# Substitutions in an antibody Fv modelled against an adenylate-forming enzyme

The target was a class I adenylate-forming enzyme family protein from Pseudomonadota, possibly a single domain of it.

Target sequence: MDANGLLHLRDRTSDMIISGGYNVYPREVEDALITHPAVLEVAVVGLPDDKWVEAVTAVVVLRAGQAATDVELIAHVAAGIASYKKPHRIVFAEAIPKTAVGKLDRKRLKAQLLV

Starting Fv, with heavy (H:) and light (L:) chains each numbered sequentially: VH: QVQLVQSGAEVKKPGSSVKVSCKASGYNLKFSSTHWVRQAPGQGLEWIGYIFPLVDTTEYNQKFKDKATITADESTNTAYMELSSLRSEDTAVYYCARRLQALDYWGQGTLVTVSS VL: DIQMTQSPSTLSASVGDRVTITCSASSSKVTVHWYQQKPGKAPKLLIYTASNLQSGVPARFSGSGSGTEFTLTISSLQPDDFATYYCHQDDYLPYTFGQGTKVEVK

Backbone model:
């Protein structure tokens, strides 16, 4: 840790979603969703919302030959971590955009969801 | 209710072009690929290509790469396929279909008739 | 290109019969989807990923197989099942359909 270790930790909160007065970390919601056997990939973003300030939105790719409803996946998160961290919405996608190095591209995904 | 509604039947002369529309409702077409499939009279199904807007990908069957152009307008939730340099053998019903794991929803089809 | 070959091309059957249609891939392991088409209508998905019944499809339809060999079975044919059936692979470009199997009244 350098002399500016606290500044390094603050940079890590840039992805945080503020929803209904709570801090929701996309990675925690993603980690909960990926434990569901039907989920292949997931990316969680916050989108502007009149009620919540930011709505927790999960974009989900299902494994081939698997099925799950949005209600089922939302309940899975609520049971696994906390009800206030559950996604407000599930968007099913065939694939999620990747960066040049093959990582999930949440910035591009969020931009695509805003239009 | 997921639905794909295609534009109406077309009668075209050889050498002209046609643009078939496929309007999606009940889902956002951006998050899945939209496929085009043709069926000549009395024949089977033949895959033409797809567009997947979220990942900026368009793929074609090489047989149709100089015949078909597939596009999408995300603001109207509509996919398009344009067929150029029409010939009588392009006479067929053209379908659009959504894919998540398979082609689970299909448009009603658009008959394109090419005759002199 | 992967050719998908269906057998038989035409099948005559009566209501109540067990109907079996096969689909073979020419060169590579694939995953297969099955579609039903009636005259003048768009194809309808029946079975996805070899064996999974699409929502709203009657339980008399089933699919099996893996690798290069796949089967669609109708356990007890109903009047609504006289149609043409297609298998489809979407693992390797270009994606390809079988030539179709017409199930017609005996």
């Amino acid at each position: 840790m350098d002399a500016n270790g606290l500044l390094h930790l603050r940079d890590r909160t840039s992805d945080m979603i503020i929803s209904g007065g709570y801090n929701v970390y996309p990675r925690e919601v993603e980690d909960a969703l990926i434990t569901h056997p039907a989920v292949l990939e997931v990316a969680v973003v916050g989108l502007p919302d009149d009620k919540w300030v930011e709505a927790v939105t999960a974009v989900v790719v299902l494994r081939a030959g698997q099925a799950a409803t949005d209600v089922e996946l939302i309940a899975h998160v609520a049971a696994g971590i906390a009800s206030y961290k559950k996604p407000h919405r599930i968007v099913f996608a065939e694939a999620i955009p990747k960066t040049a190095v093959g990582k999930l591209d949440r910035k591009r995904l969020k931009a695509q969801l805003l239009v | 209710q997921v639905q794909l509604v295609q534009s109406g039947a077309e009668v075209k002369k050889p050498g002209s072009s046609v643009k078939v529309s496929c309007k999606a409702s009940g889902y956002n077409l951006k998050f899945s690929s939209t496929h085009w499939v043709r069926q000549a009279p009395g024949q089977g199904l033949e895959w033409i290509g797809y567009i997947f807007p979220l990942v900026d990908t368009t793929e074609y069957n090489q047989k149709f790469k100089d015949k078909a152009t597939i596009t999408a307008d995300e603001s109207t939730n509509t996919a398009y396929m344009e067929l150029s340099s029409l010939r009588s053998e392009d006479t067929a019903v053209y379908y659009c279909a959504r894919r998540l794991q398979a082609l689970d929803y299909w448009g009603q089809g658009t008959l394109v008739t090419v005759s002199s | 290109d992967i050719q998908m070959t269906q057998s038989p091309s035409t099948l005559s059957a009566s209501v109540g019969d067990r109907v079996t249609i096969t689909c073979s891939a020419s060169s590579s392991k694939v995953t297969v989807h099955w579609y039903q088409q009636k005259p003048g209508k768009a194809p309808k998905l029946l079975i996805y990923t070899a064996s999974n019944l699409q929502s709203g499809v009657p339980a008399r339809f089933s699919g099996s197989g893996s690798g290069t060999e796949f089967t669609l079975t109708i356990s007890s044919l109903q009047p609504d099942d006289f149609a043409t059936y297609y298998c489809h692979q979407d693992d390797y470009l270009p994606y390809t359909f079988g030539q179709g199997t017409k199930v017609e009244v005996k």

All structures and binding changes described here were predicted by a computational model, and none was observed in an experiment.

1. Consider H:S33A, in CDR-H1. H:Ser33 hydrogen-bonded to target Glu94 through both its backbone and its side chain. Relative to the parent sequence, predicted affinity was sharply lowered, and the substitution was discarded. The model could not place the mutant on the target with confidence. Alanine is serine without its hydroxyl, so the missing hydrogen bond to the glutamate was the likely cause.

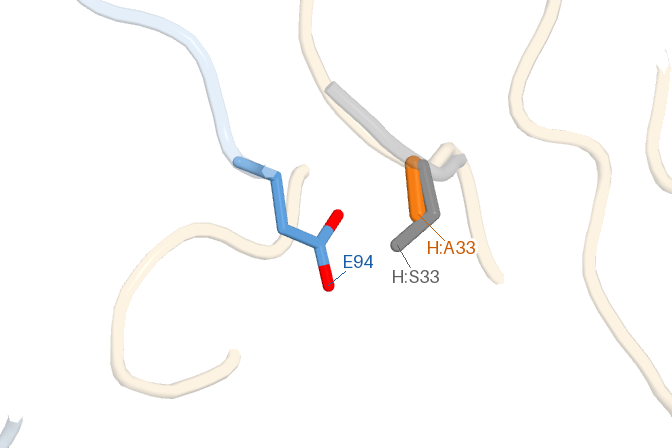
H:S33A beside target Glu94, overlaid on the parent's pose, with the old side chain gray, the new one orange and the target blue. The close-ups each come from a single predicted structure, whose polar contacts are dashed; the text counts only contacts that most of the models share.

2. L:Y95W enlarged an aromatic residue in CDR-L3 that had no stable contact with the target. The model expected binding to fall steeply, and the parent sequence stayed. No reliable binding arrangement emerged, and the parent's contacts did not explain why. This part of CDR-L3 often lies against the heavy chain, so the larger ring may have disturbed the loops there.

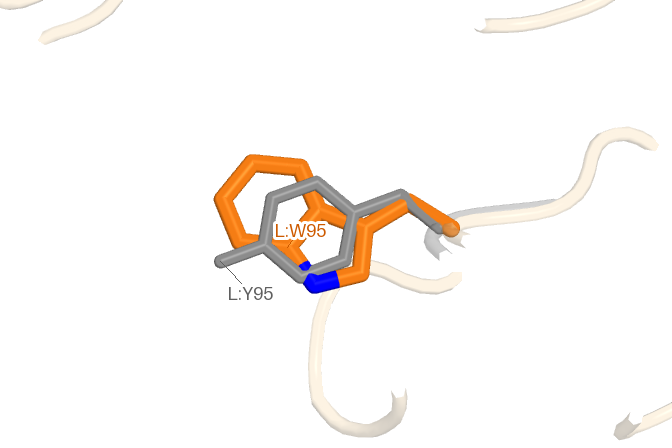
L:Y95W overlaid on the parent's pose, with no target residue near enough to draw.

3. This mutant combined H:L29I in CDR-H1, H:P53L in CDR-H2 and H:A102Y in CDR-H3. None of the original residues touched the target consistently. With these substitutions installed, the Fv was predicted to be a superior binder, and it became the parent sequence. The new side chains made no lasting contact either, but H:Gln101 gained a hydrogen bond to the backbone of target Arg63. The loops may have settled into a more suitable shape, although no single substitution could be credited.

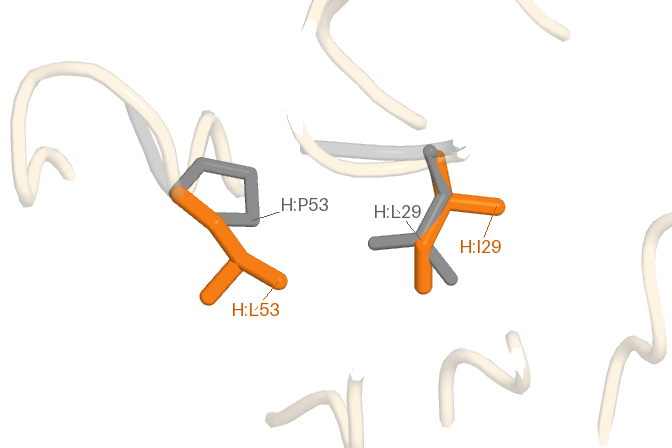
H:P53L and H:L29I, with no target residue within drawing range.

4. L:Y48N replaced a framework tyrosine, just before CDR-L2, that rested against target Gly65. Computed binding improved, and the substitution was carried forward. L:Asn48 only grazed the glycine, while H:Tyr102 and L:Asn52 each gained a hydrogen bond to its backbone. Glycine has no side chain to bury and leaves its backbone accessible. Removing the bulky ring probably allowed these polar neighbours to reach it.

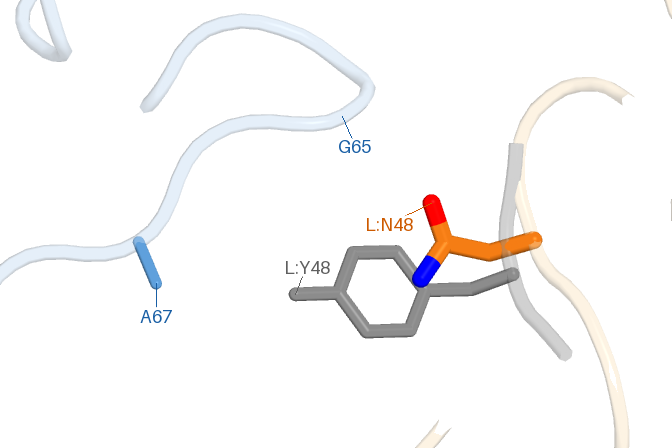
L:Y48N with target Gly65 and Ala67.

5. H:D56S, H:L100V and L:N52Q were made together. H:Asp56 in CDR-H2 brushed target Arg108, H:Leu100 in CDR-H3 lay against target Phe92 and Ala93, and L:Asn52 in CDR-L2 hydrogen-bonded to the backbone of target Gly65. The mutant was dropped, as it was predicted to bind far worse. Its position on the target was uncertain. A lost charge, a shorter hydrophobic side chain or an overlong amide could each have contributed, and their effects could not be separated.

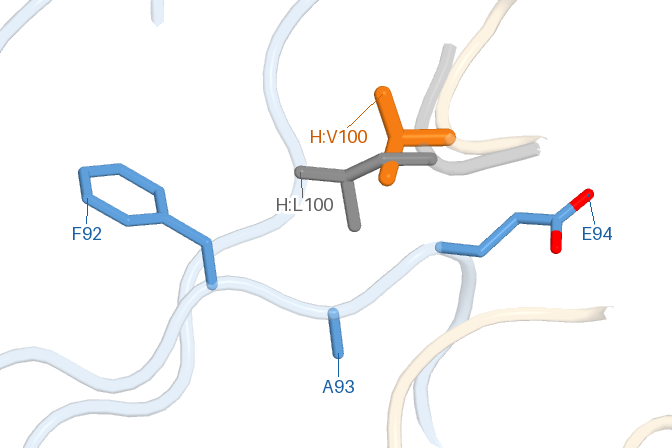
H:L100V overlaid on the parent's pose, with target Phe92, Ala93 and Glu94.

6. L:L93D put a negative charge in place of a CDR-L3 leucine that had no regular contact with the target. Applied to the parent sequence, it yielded a tighter predicted binder and was kept. L:Asp93 also stayed clear of the target, so the contacts did not account for the gain. An effect on loop shape or longer-range electrostatics was possible.

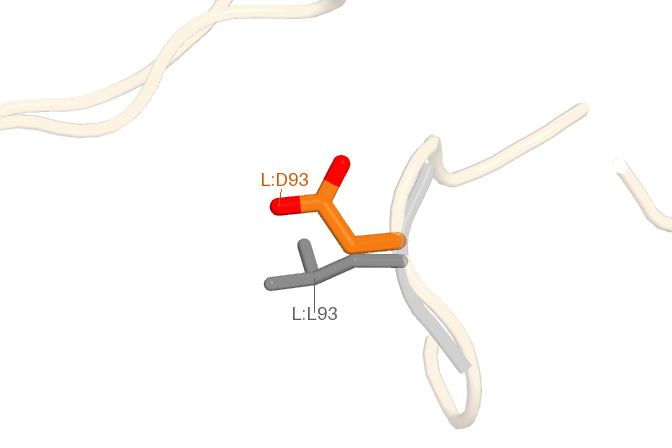
L:L93D, with no target residue close enough to show.

7. Consider H:L54I, an exchange of isomers in CDR-H2. H:Leu54 nestled against target Pro97 and the helix residues Leu109 and Gln112. Modelled affinity was greatly lowered, leaving the parent sequence in place. H:Ile54 still met Pro97 and Gln112 but lost Leu109, and H:Tyr102 lost its bond to target Gly65. The isoleucine backbone gained a hydrogen bond to target Arg108, which also formed a salt bridge with H:Asp56, yet these did not compensate. Isoleucine branches nearer the backbone than leucine and probably fitted this patch less well.

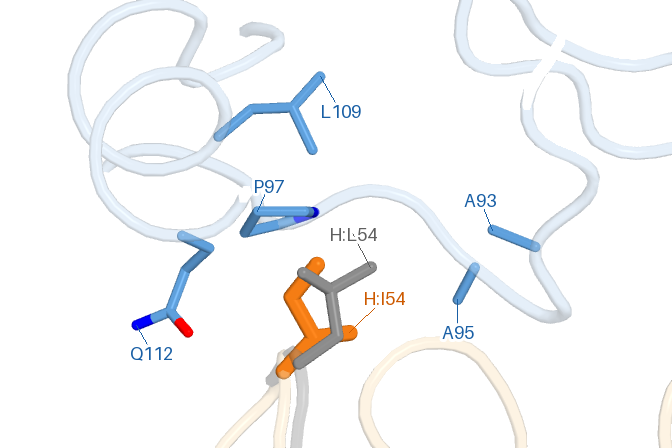
H:L54I among target Ala93, Ala95, Pro97, Leu109 and Gln112.

8. H:L100Y placed an aromatic ring in CDR-H3, where leucine contacted target Phe92 and Ala93. The model expected binding to fall a long way, and the substitution was not retained. H:Tyr100 kept those contacts, reached target Leu62 and Glu94, and hydrogen-bonded to the Ala93 backbone. H:Gln101 shifted, bonding to the backbone of target Leu62 and touching Ala64 while releasing Gln66. Both H:Tyr102 and L:Thr49 lost hydrogen bonds to target Gly65. The ring seemed to win its extra contacts by upsetting the neighbouring polar network.

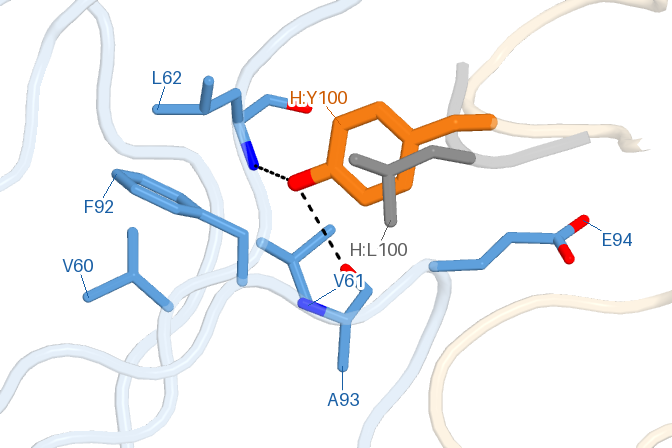
H:L100Y with target Leu62, Phe92, Ala93, Glu94 and nearby residues.

9. H:S33D, H:F52Y and H:Y102N each altered a contact residue. H:Ser33 bonded to target Glu94, H:Phe52 in CDR-H2 lay over target Glu94 and Ala95, and H:Tyr102 bonded to the backbone of target Gly65. With these installed, the Fv was predicted to be a far inferior binder, and the parent sequence stood. The model found no dependable placement for it. Aspartate beside Glu94 would bring like charges together, a plausible cause, though the other substitutions may have shared the responsibility.

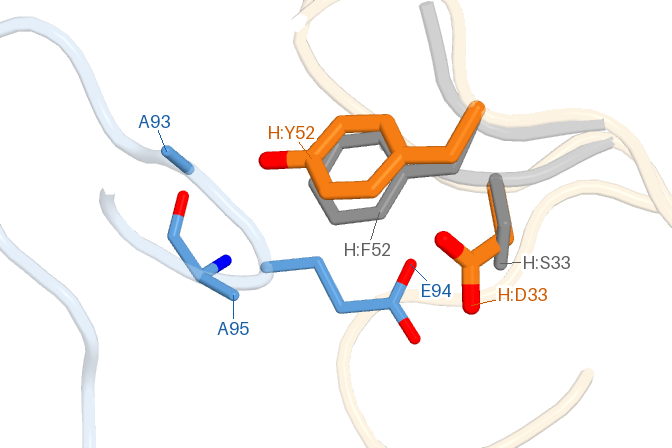
H:F52Y and H:S33D overlaid on the parent's pose, near target Ala93, Glu94 and Ala95.

10. H:S33I put a branched hydrophobic side chain where serine hydrogen-bonded to target Glu94. Predicted binding deteriorated severely, and the mutant was set aside. Its bound arrangement could not be modelled with assurance. Like alanine, isoleucine had no hydroxyl to offer the carboxylate, and its added bulk apparently could not make up for that.

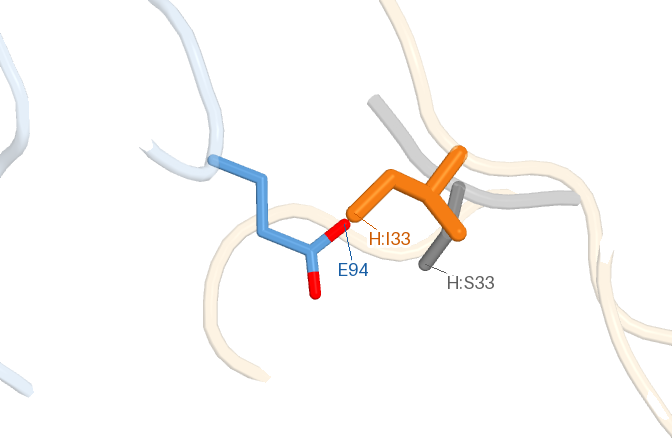
H:S33I overlaid on the parent's pose, next to target Glu94.

11. H:L54M introduced a longer, flexible side chain at the leucine that touched target Pro97, Leu109 and Gln112. This mutant was dropped, being predicted to bind worse, though by less than the isoleucine mutant. H:Met54 kept Pro97 and Leu109 and reached target Ala93, but gave up Gln112. The salt bridge between H:Asp56 and target Arg108 appeared again. Each replacement had lost part of the helix contact, suggesting that leucine's shape mattered as well as its hydrophobicity.

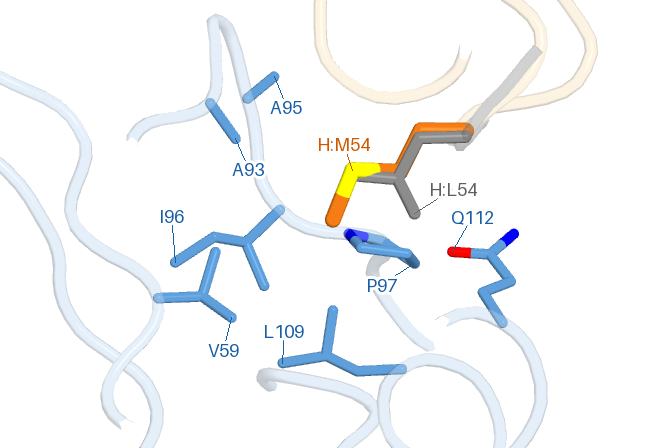
H:L54M with target Ala93, Pro97, Leu109, Gln112 and their neighbours.

12. H:S33W exchanged the small hydrogen-bonding partner of target Glu94 for the largest side chain. It yielded a much looser predicted binder and was rejected. The model could not settle on how the mutant bound. Tryptophan can donate a hydrogen bond, but from much farther out than serine, and its rings probably crowded the site. Together, the mutants at this position pointed to a need for a small, neutral donor.

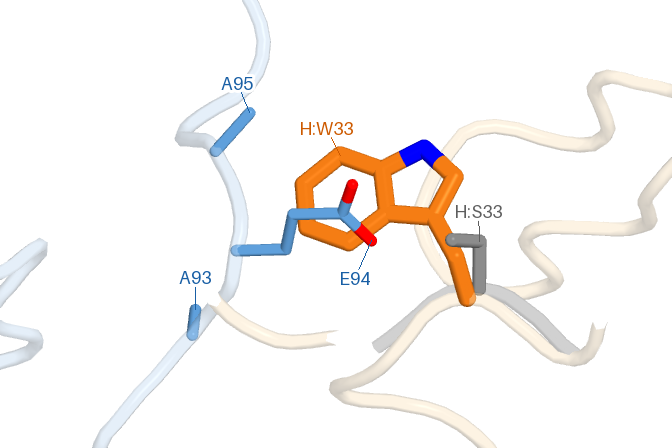
H:S33W overlaid on the parent's pose, with target Ala93, Glu94 and Ala95.

13. Consider H:K30T, in CDR-H1. H:Lys30 leaned on target Gln112 and hydrogen-bonded to its backbone. Predicted affinity was neither clearly raised nor lowered, so the parent sequence was retained. H:Thr30 kept the contact without the hydrogen bond. Meanwhile H:Phe31 came against Gln112, and the backbone of H:Leu53 bonded to target Arg108. Either the lysine's bond was worth little or these new contacts offset its loss.

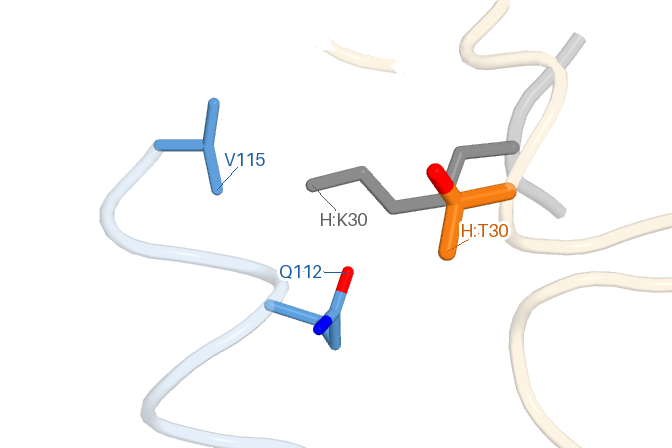
H:K30T beside target Gln112 and Val115.

14. H:S32H was combined with two reversions to the starting sequence, H:Y102A and L:D93L. H:Ser32 in CDR-H1 lightly touched target Glu94, H:Tyr102 bonded to the backbone of target Gly65, and L:Asp93 had no persistent contact. The model expected binding to fall heavily, and none of these was adopted. H:His32 only skimmed target Phe92 and Glu94, while H:Ala102 and L:Leu93 made no stable contact. H:Leu100 came away from target Phe92 and Ala93, and H:Gln101 from Leu62, although L:Thr49 and L:Asn52 gained contacts with target Ala64 and Gly65, respectively. CDR-H3 appeared to have lost much of its hold, but the cause could not be assigned to one substitution.

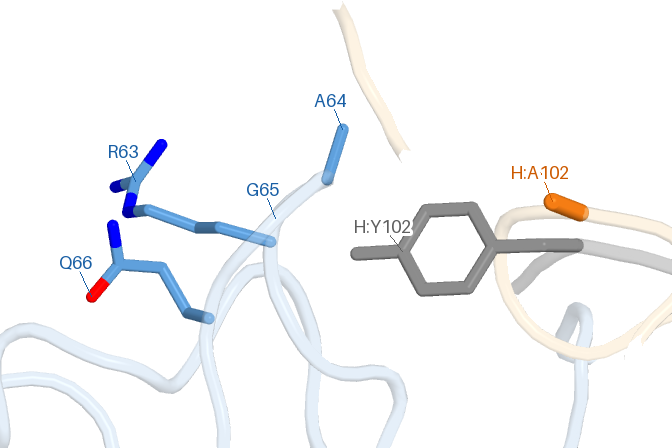
H:Y102A facing target Arg63, Ala64, Gly65 and Gln66.

15. H:R99L, H:L100A and H:Y102F all lay in CDR-H3. H:Arg99 formed a salt bridge with target Glu94, H:Leu100 covered target Phe92 and Ala93, and H:Tyr102 bonded to the backbone of target Gly65. With these installed, the Fv was predicted to be a greatly inferior binder, and the parent sequence was unchanged. No trustworthy complex was obtained. The mutant lacked a positive charge, a hydrophobic contact surface and a hydroxyl all at once, so the cost of each remained unknown.

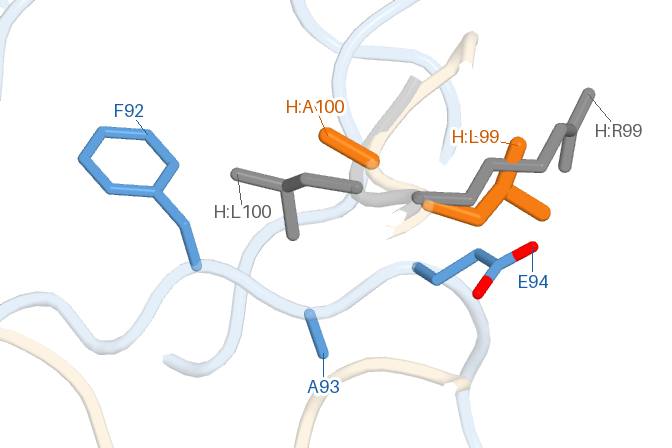
H:L100A and H:R99L overlaid on the parent's pose, with target Phe92, Ala93 and Glu94.

The best design overall was mutant 6, which carried H:L29I, H:P53L, H:A102Y, L:Y48N and L:L93D. It was predicted to bind far better than the starting Fv, and its interface was modelled with confidence.

Final sequence: VH: QVQLVQSGAEVKKPGSSVKVSCKASGYNIKFSSTHWVRQAPGQGLEWIGYIFLLVDTTEYNQKFKDKATITADESTNTAYMELSSLRSEDTAVYYCARRLQYLDYWGQGTLVTVSS VL: DIQMTQSPSTLSASVGDRVTITCSASSSKVTVHWYQQKPGKAPKLLINTASNLQSGVPARFSGSGSGTEFTLTISSLQPDDFATYYCHQDDYDPYTFGQGTKVEVK

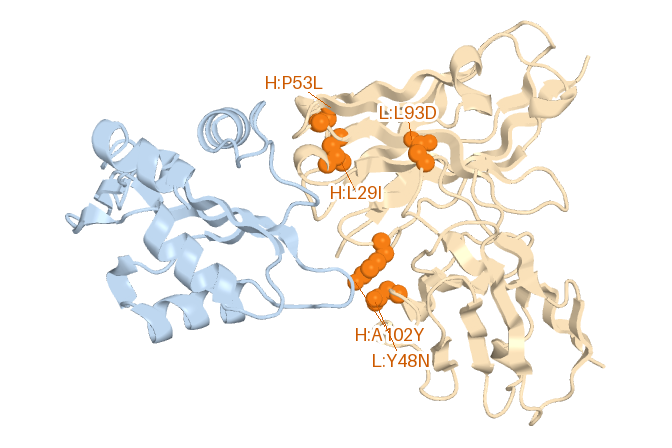
The whole final complex, with the target pale blue, the binder pale orange and side chains that differ from the start as orange spheres.

The predictions favored a binder that met target Glu94 with a small hydroxyl side chain at H:33, accompanied by the salt bridge from H:Arg99 and a backbone hydrogen bond from H:Phe31. Hydrophobic side chains surrounded this polar centre. H:Phe31 lay on target Val91, Ala93 and Leu113, H:Phe52 on Glu94 and Ala95, H:Val55 on Pro97, and H:Leu100 on Phe92 and Ala93. Leucine was preferred at H:54, where it spanned target Pro97, Leu109 and Gln112, whereas H:30 accepted either lysine or threonine.

Along the target loop from Arg63 to Gln66, the predictions favored polar side chains able to bond to the backbone: H:Gln101, H:Tyr102, L:Thr49 and L:Asn52, with the smaller asparagine replacing tyrosine at L:48. Away from direct contact, they favored aspartate at L:93 and tyrosine over tryptophan at L:95. They argued against removing the hydroxyl at H:33, changing the side-chain shape at H:54, or adding an aromatic ring at H:100, even when the change brought new contacts.